The target is the TipAS antibiotic-recognition domain-containing protein from Rhodoplanes elegans.

Target sequence: MFEAIRRHRLAHYAFLAARHVSDEATSGEMTAPDPSLHVLDLERAAVAAAWDMLAAPPASPGGLSALVDYAGEFVEKGYDWPTHWETRFYSVVMDAALSWQSRPED

Starting minibinder: MSRRLRRERERLLRKLADNRGMLIIQRVVYPIRRADVRSSGLSEAEIGRLLDEAAERFARREAFYYRYDRELLRAIREVEERARR

The two are predicted to dock like this:
């Protein structure tokens, strides 16, 4: 779980960085090859990494908690998950929580 | 124009449902996290620090989800008022 979160965080930052450079290049009369294809590829990589976080169920309560924390952090920073991602995320989290049968006695 | 407003309303309603789902998920997972920390085998001081940190994060996220819920409801009402013409 933690590795999948790290991969998504890096892919998202790479996308944001490339988008920022592309926006400045458009303003700066850049004649380089079209950077929008690179930005689009990075956006697609970030989207794929987002789905990869949900591809395997969390292996531990620590992993589940980290996934939920990260998902909330992303929304709180004003970013949007891919369409229908939250629906799948809900299923993954609830299935993991039920499989552990933890007693909330504390 | 009214088709555009319908699409915007649908998008906002989806965000509202997603935001409410995030709050529910956090409420389900928070006690699981606390139990995991308590059974970790860490020192009592370290357990206490982790529980305090988890409680602070939970409270901050809950407050955010409530604020965003109100913002989304307001945005939906504004779209609905414009679509009434």
């Amino acid at each position: 779980m933690f590795e999948a979160i790290r991969r998504h965080r890096l892919a998202h930052y790479a996308f944001l960085a490339a988008r920022h450079v592309s926006d400045e290049a458009t303003s700066g009369e850049m004649t380089a090859p079209d950077p929008s294809l690179h930005v689009l590829d990075l956006e697609r990589a970030a989207v794929a990494a987002a789905w990869d976080m949900l591809a395997a169920p969390p292996a531990s309560p620590g992993g589940l908690s980290a996934l939920v924390d990260y998902a909330g952090e992303f929304v709180e920073k004003g970013y949007d998950w891919p369409t229908h991602w939250e629906t799948r995320f809900y299923s993954v989290v609830m299935d993991a929580a039920l499989s552990w049968q933890s007693r909330p006695e504390d | 124009m009214s088709r555009r407003l319908r699409r915007e309303r649908e998008r906002l309603l989806r965000k509202l449902a997603d935001n409410r789902g995030m709050l529910i998920i956090q409420r389900v997972v928070y006690p699981i996290r606390r139990a995991d920390v308590r059974s970790s085998g860490l020192s009592e001081a370290e357990i206490g620090r982790l529980l305090d940190e988890a409680a602070e994060r939970f409270a901050r996220r809950e407050a955010f989800y409530y604020r965003y819920d109100r913002e989304l409801l307001r945005a939906i009402r504004e779209v609905e008022e414009r679509a009434r013409r």

All structures and outcomes here are computed predictions, and none has been tested experimentally.

How would you describe the impact of the binder change R33Y on binding?

Prediction: Negligible, most likely. On the binder's first helix, tyrosine keeps arginine's contact with target S65 and also reaches G62. Other contacts shift, including a new hydrogen bond from binder D18 to target Y90, without evident net benefit. The starting design remains the incumbent, the best so far and the basis for the next mutant.

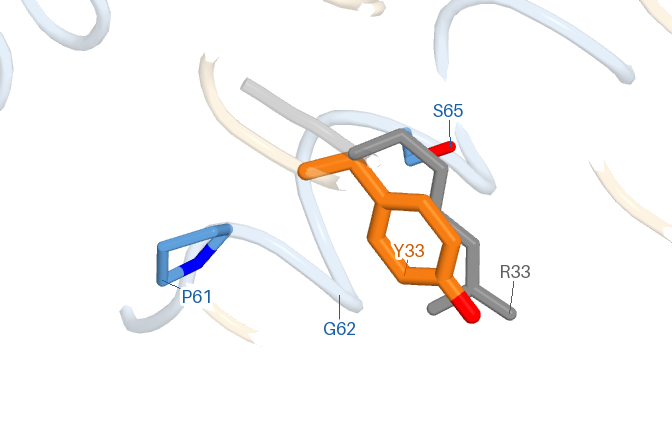
R33Y, with the old side chain gray, the new one orange, and target P61, G62 and S65 blue. The close-ups each come from a single predicted structure, whose polar contacts are dashed; some don't hold up in repeat predictions, and the text doesn't count them.

Would Y65W help or hurt the interaction with the target?

Prediction: Hurt, and badly. On the binder's second helix, both tyrosine and tryptophan merely graze target G72. Binder I32 gains a contact with target P61, but nothing in the contacts explains the decline.

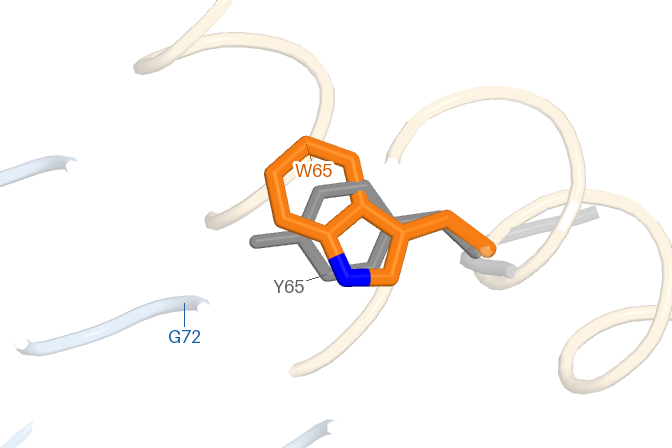
Y65W beside target G72.

If you tried I25A in the binder, what outcome for binding would you anticipate?

Prediction: An improvement, and this mutant becomes the incumbent. The first-helix isoleucine lies against target V68, F89, Y90 and V93; alanine keeps only F89 and V93. However, binder I24 now meets target Y90, Q26 meets target V68, and I32 meets target P61. A smaller side chain may let the helix settle better onto this hydrophobic surface.

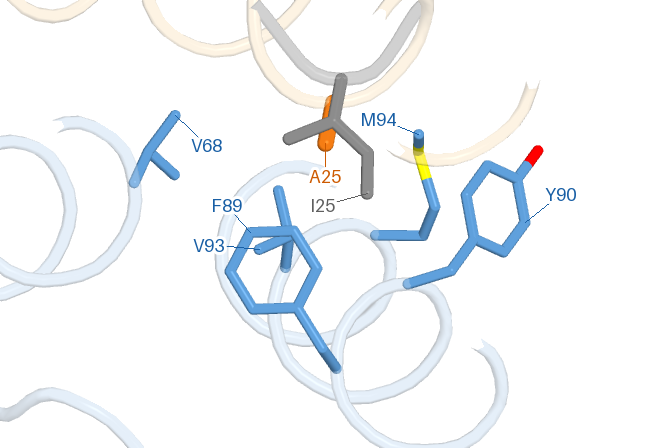
I25A among target V68, F89, Y90 and V93.

Could you estimate whether V29I strengthens, weakens or preserves binding?

Prediction: Weakens it greatly, by this estimate. The first-helix valine nestles against target L64, S65 and V68, while the mutant cannot be placed reliably on the target. Isoleucine is only one carbon larger, which suggests there is little room to spare.

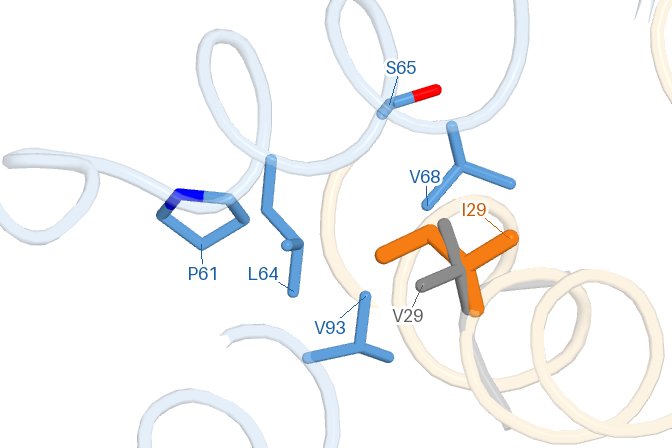
V29I near target L64, S65 and V68.

How would you describe the impact of R61H on binding?

Prediction: Strongly negative, most likely. From the second helix, arginine hydrogen-bonds to the backbone of target D69, lies along G72 and E73, and forms a salt bridge with E76. The mutant's position on the target is uncertain. Histidine, shorter and usually uncharged, probably cannot replace those interactions.

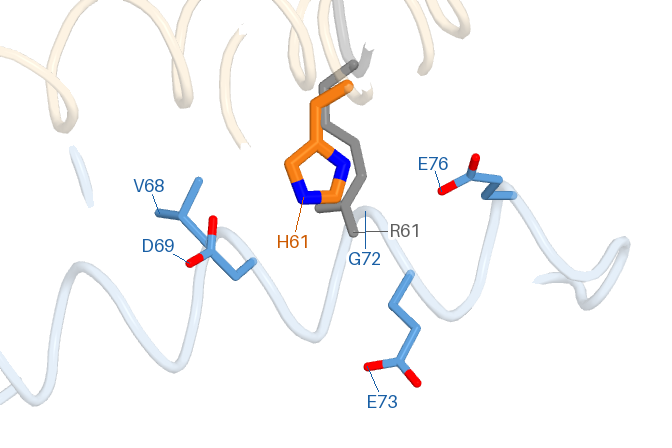
R61H with target D69, G72, E73 and E76.

Would I24R help or hurt the interaction?

Prediction: Neither, really. Both side chains rest against target Y90 from the first helix, so arginine's hydrocarbon stem may stand in for isoleucine. The incumbent keeps I24.

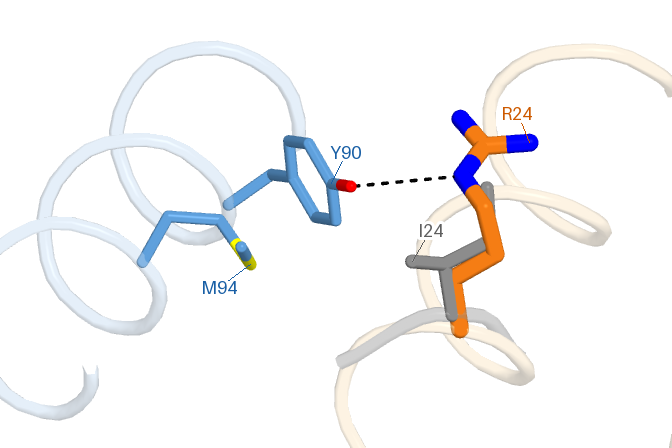
I24R beside target Y90 and M94.

If you tried D36P, what would you anticipate for binding?

Prediction: A steep decline. Aspartate touches target P61, and with proline no dependable bound arrangement emerges. Proline lacks the backbone hydrogen used in helical bonding, so it may distort this part of the binder's first helix.

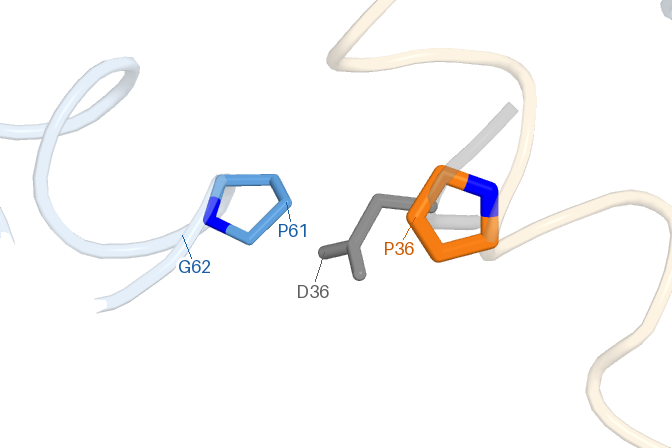
D36P near target P61 and G62.

By your best estimate, does A25K strengthen, weaken or preserve binding?

Prediction: Weakens it severely. The incumbent's alanine sits against target F89 and V93. The mutant has no trustworthy placement, but a long, charged lysine probably suits this close, nonpolar spot poorly.

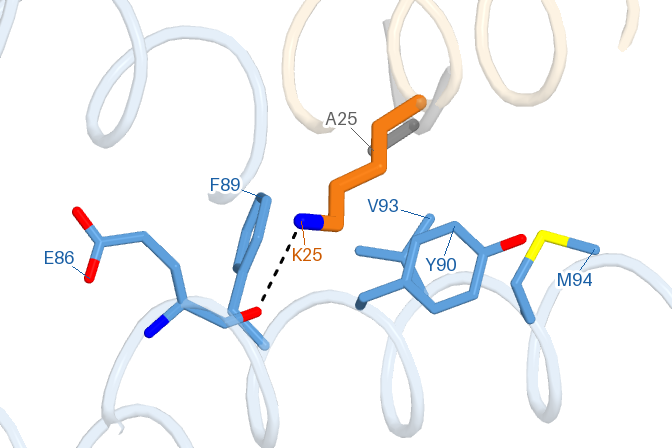
A25K among target F89, Y90 and V93.

What impact would R61D have on binding?

Prediction: Very negative, most likely. Where arginine pairs with target E76, aspartate would bring a negative charge toward the target's acidic D69, E73 and E76. Lost reach and repulsion are plausible causes, though the mutant complex is too uncertain to inspect.

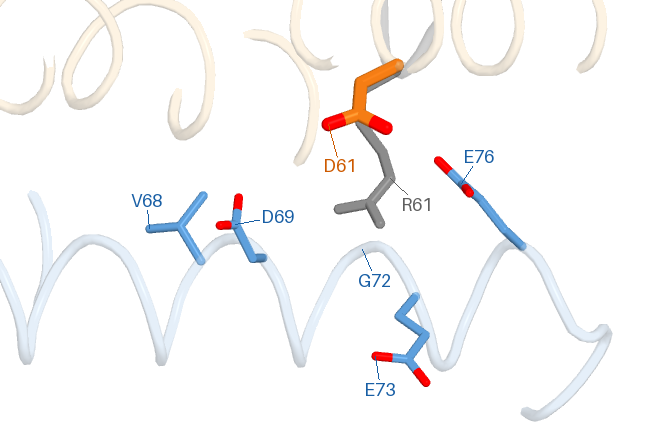
R61D with target D69, G72, E73 and E76.

Would F64Y help or hurt the interaction with the target?

Prediction: Hurt, by a wide margin. The second-helix ring still lies against target V75 and E76, and tyrosine adds a hydrogen bond to the V75 backbone. These contacts do not explain the loss; perhaps stripping water from the hydroxyl costs more than the bond returns.

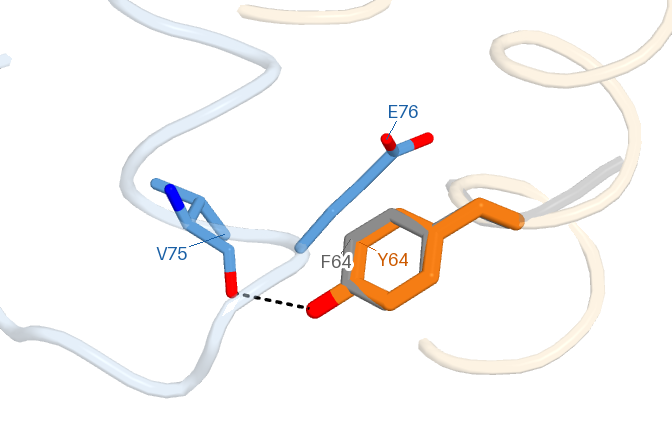
F64Y beside target V75 and E76.

If you tried R33L, what outcome for binding would you expect?

Prediction: A large decline. Leucine still touches target S65, while binder Q26 loses contact with target V68. Since tyrosine is tolerated here in the starting design, the position may prefer a side chain with a polar tip, though the contacts leave the cause unclear.

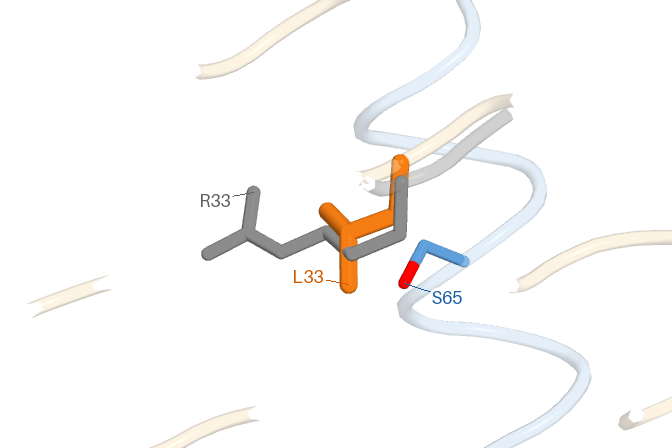
R33L next to target S65.

Could you estimate whether V28A strengthens, weakens or preserves binding?

Prediction: Weakens, by this estimate. Either residue reaches target M94 from the first helix, but alanine presumably covers less of that hydrophobic side chain.

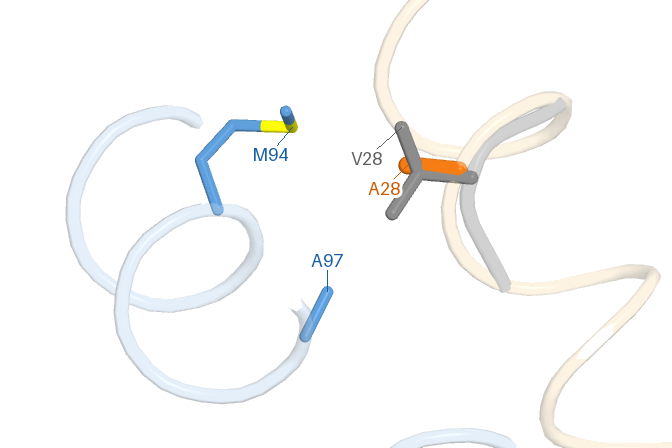
V28A near target M94 and A97.

How would you describe the impact of D36R on binding?

Prediction: Sharply negative, most likely. Arginine keeps the contact with target P61, but binder I32 parts from target P61 and W100. Binder R33 also leaves target S65 for a salt bridge with D69. The long side chain may be unsettling the packing nearby.

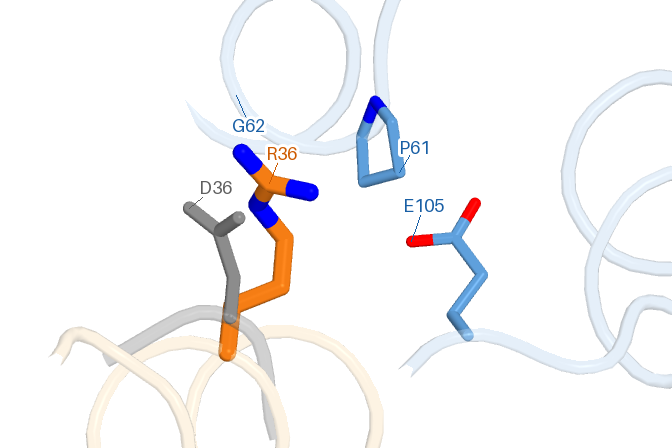
D36R with target P61, G62 and E105.

Would R61K help or hurt the interaction?

Prediction: Hurt, heavily. Lysine retains the positive charge, yet the mutant finds no convincing position on the target. Charge alone therefore seems insufficient: engaging both target E76 and the D69 backbone may take arginine's broad, hydrogen-bonding tip.

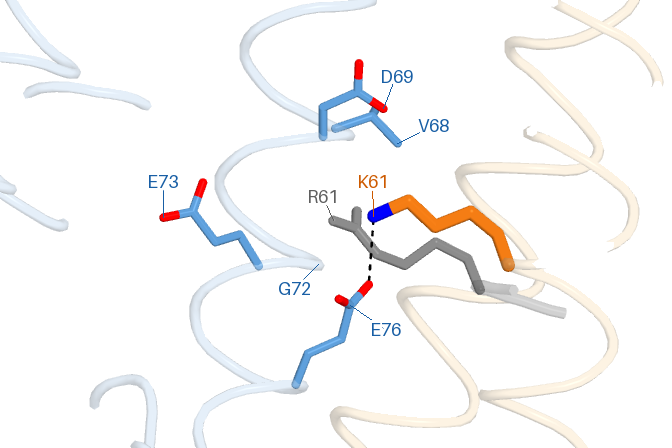
R61K with target D69, G72, E73 and E76.

If you tried D36H, what would you anticipate for binding?

Prediction: An improvement, so D36H joins I25A in the incumbent. Histidine touches target P61 as aspartate does, and binder Q26 loses its contact with target V68, so the gain has no obvious source. A compact, mostly neutral ring may suit the target's proline better than charged aspartate or arginine.

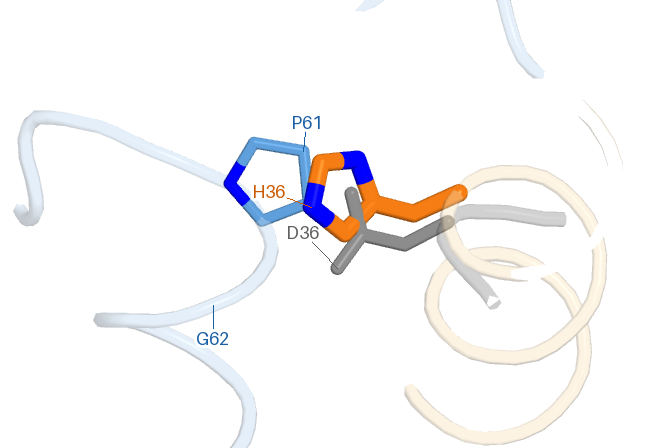
D36H near target P61 and G62.

With H36 in the binder, does A25K strengthen, weaken or preserve binding?

Prediction: Weakens it greatly, by this estimate. Alanine rests against target F89 in this incumbent, and lysine again leaves the binding arrangement unresolved. The repeat supports the idea that this spot has little tolerance for bulk or charge.

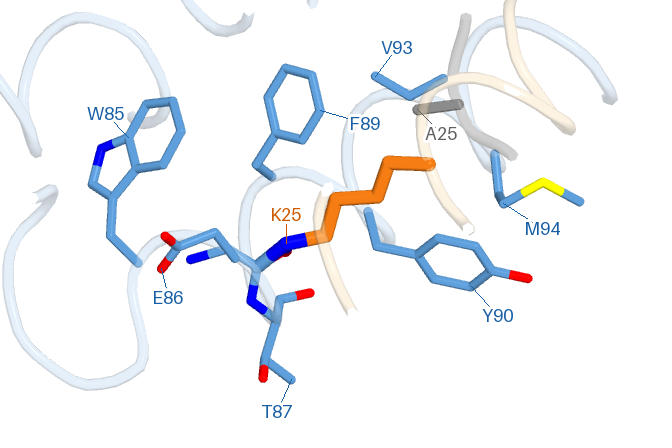
A25K among target E86, F89, Y90 and V93.

How would you describe the impact of G21K on binding?

Prediction: Positive, most likely, and the incumbent takes on this change too. The first-helix glycine only brushes target Y90, whereas lysine lies against both T87 and Y90. Its long stem probably fills unused space, and replacing glycine may also steady the helix.

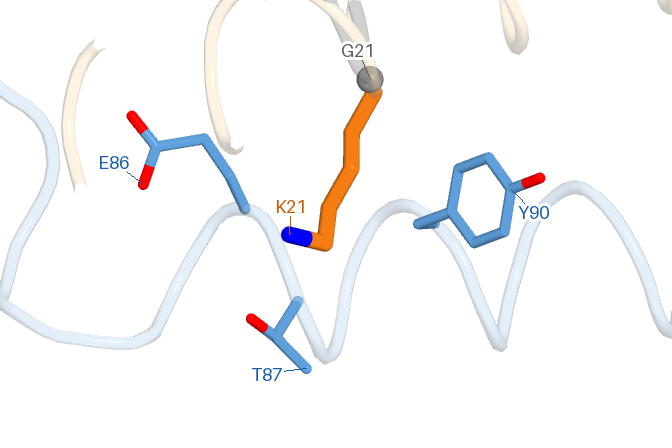
G21K beside target E86, T87 and Y90.

Would K21V help or hurt the interaction with the target?

Prediction: Hurt, so the incumbent keeps lysine. Valine retains target Y90 but trades T87 for E86, and binder A25 loses touch with target V93. A short, branched side chain may fit less well, and it offers no positive charge near the target's acidic E86.

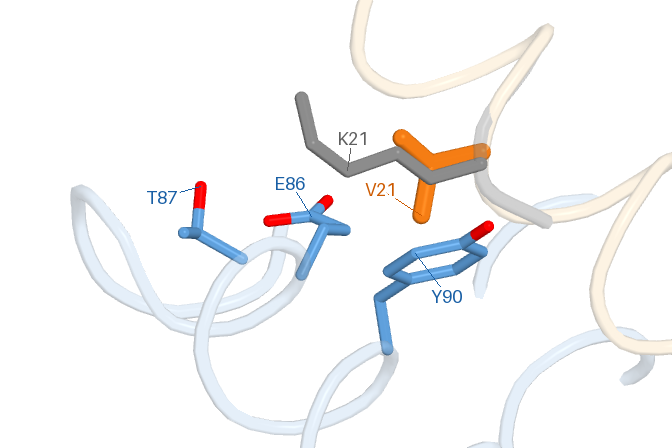
K21V beside target E86, T87 and Y90.

Which design comes out best overall?

The last incumbent carries G21K, I25A and D36H. It is predicted to bind far better than the starting design, with a confidently modelled interface.

Final sequence: MSRRLRRERERLLRKLADNRKMLIAQRVVYPIRRAHVRSSGLSEAEIGRLLDEAAERFARREAFYYRYDRELLRAIREVEERARR

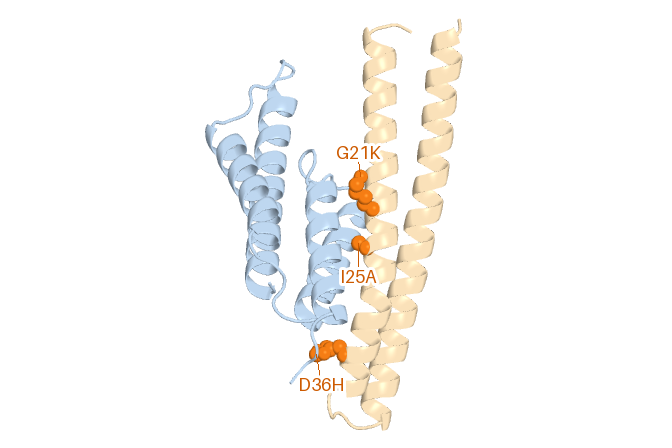
The final complex, with the target pale blue, the binder pale orange, and the side chains changed by G21K, I25A and D36H as orange spheres.

What does this target want from a binder?

The predictions favor a first helix closely fitted to the target's hydrophobic surface. Binder M22 and a small A25 meet target F89, V28 covers target M94, V29 fits against target L64, S65 and V68, and I32 reaches target A97 and W100. Around these, they favor lysine at binder position 21, against target T87 and Y90, and histidine at 36, against target P61. Binder position 24 accepts isoleucine or arginine, and 33 arginine or tyrosine.

On the second helix, they favor R61, linking the target's D69 backbone and E76, and F64 against target V75 and E76. Binder K15 also forms a modelled salt bridge with target D80, though no mutant tests it.

The predictions argue against bulk at binder positions 25 and 29, alanine at 28, leucine at 33, proline or arginine at 36, tyrosine at 64, tryptophan at 65, and replacing R61 even with lysine. An added hydrogen bond or salt bridge is no assurance of better predicted binding; side-chain fit appears to matter more.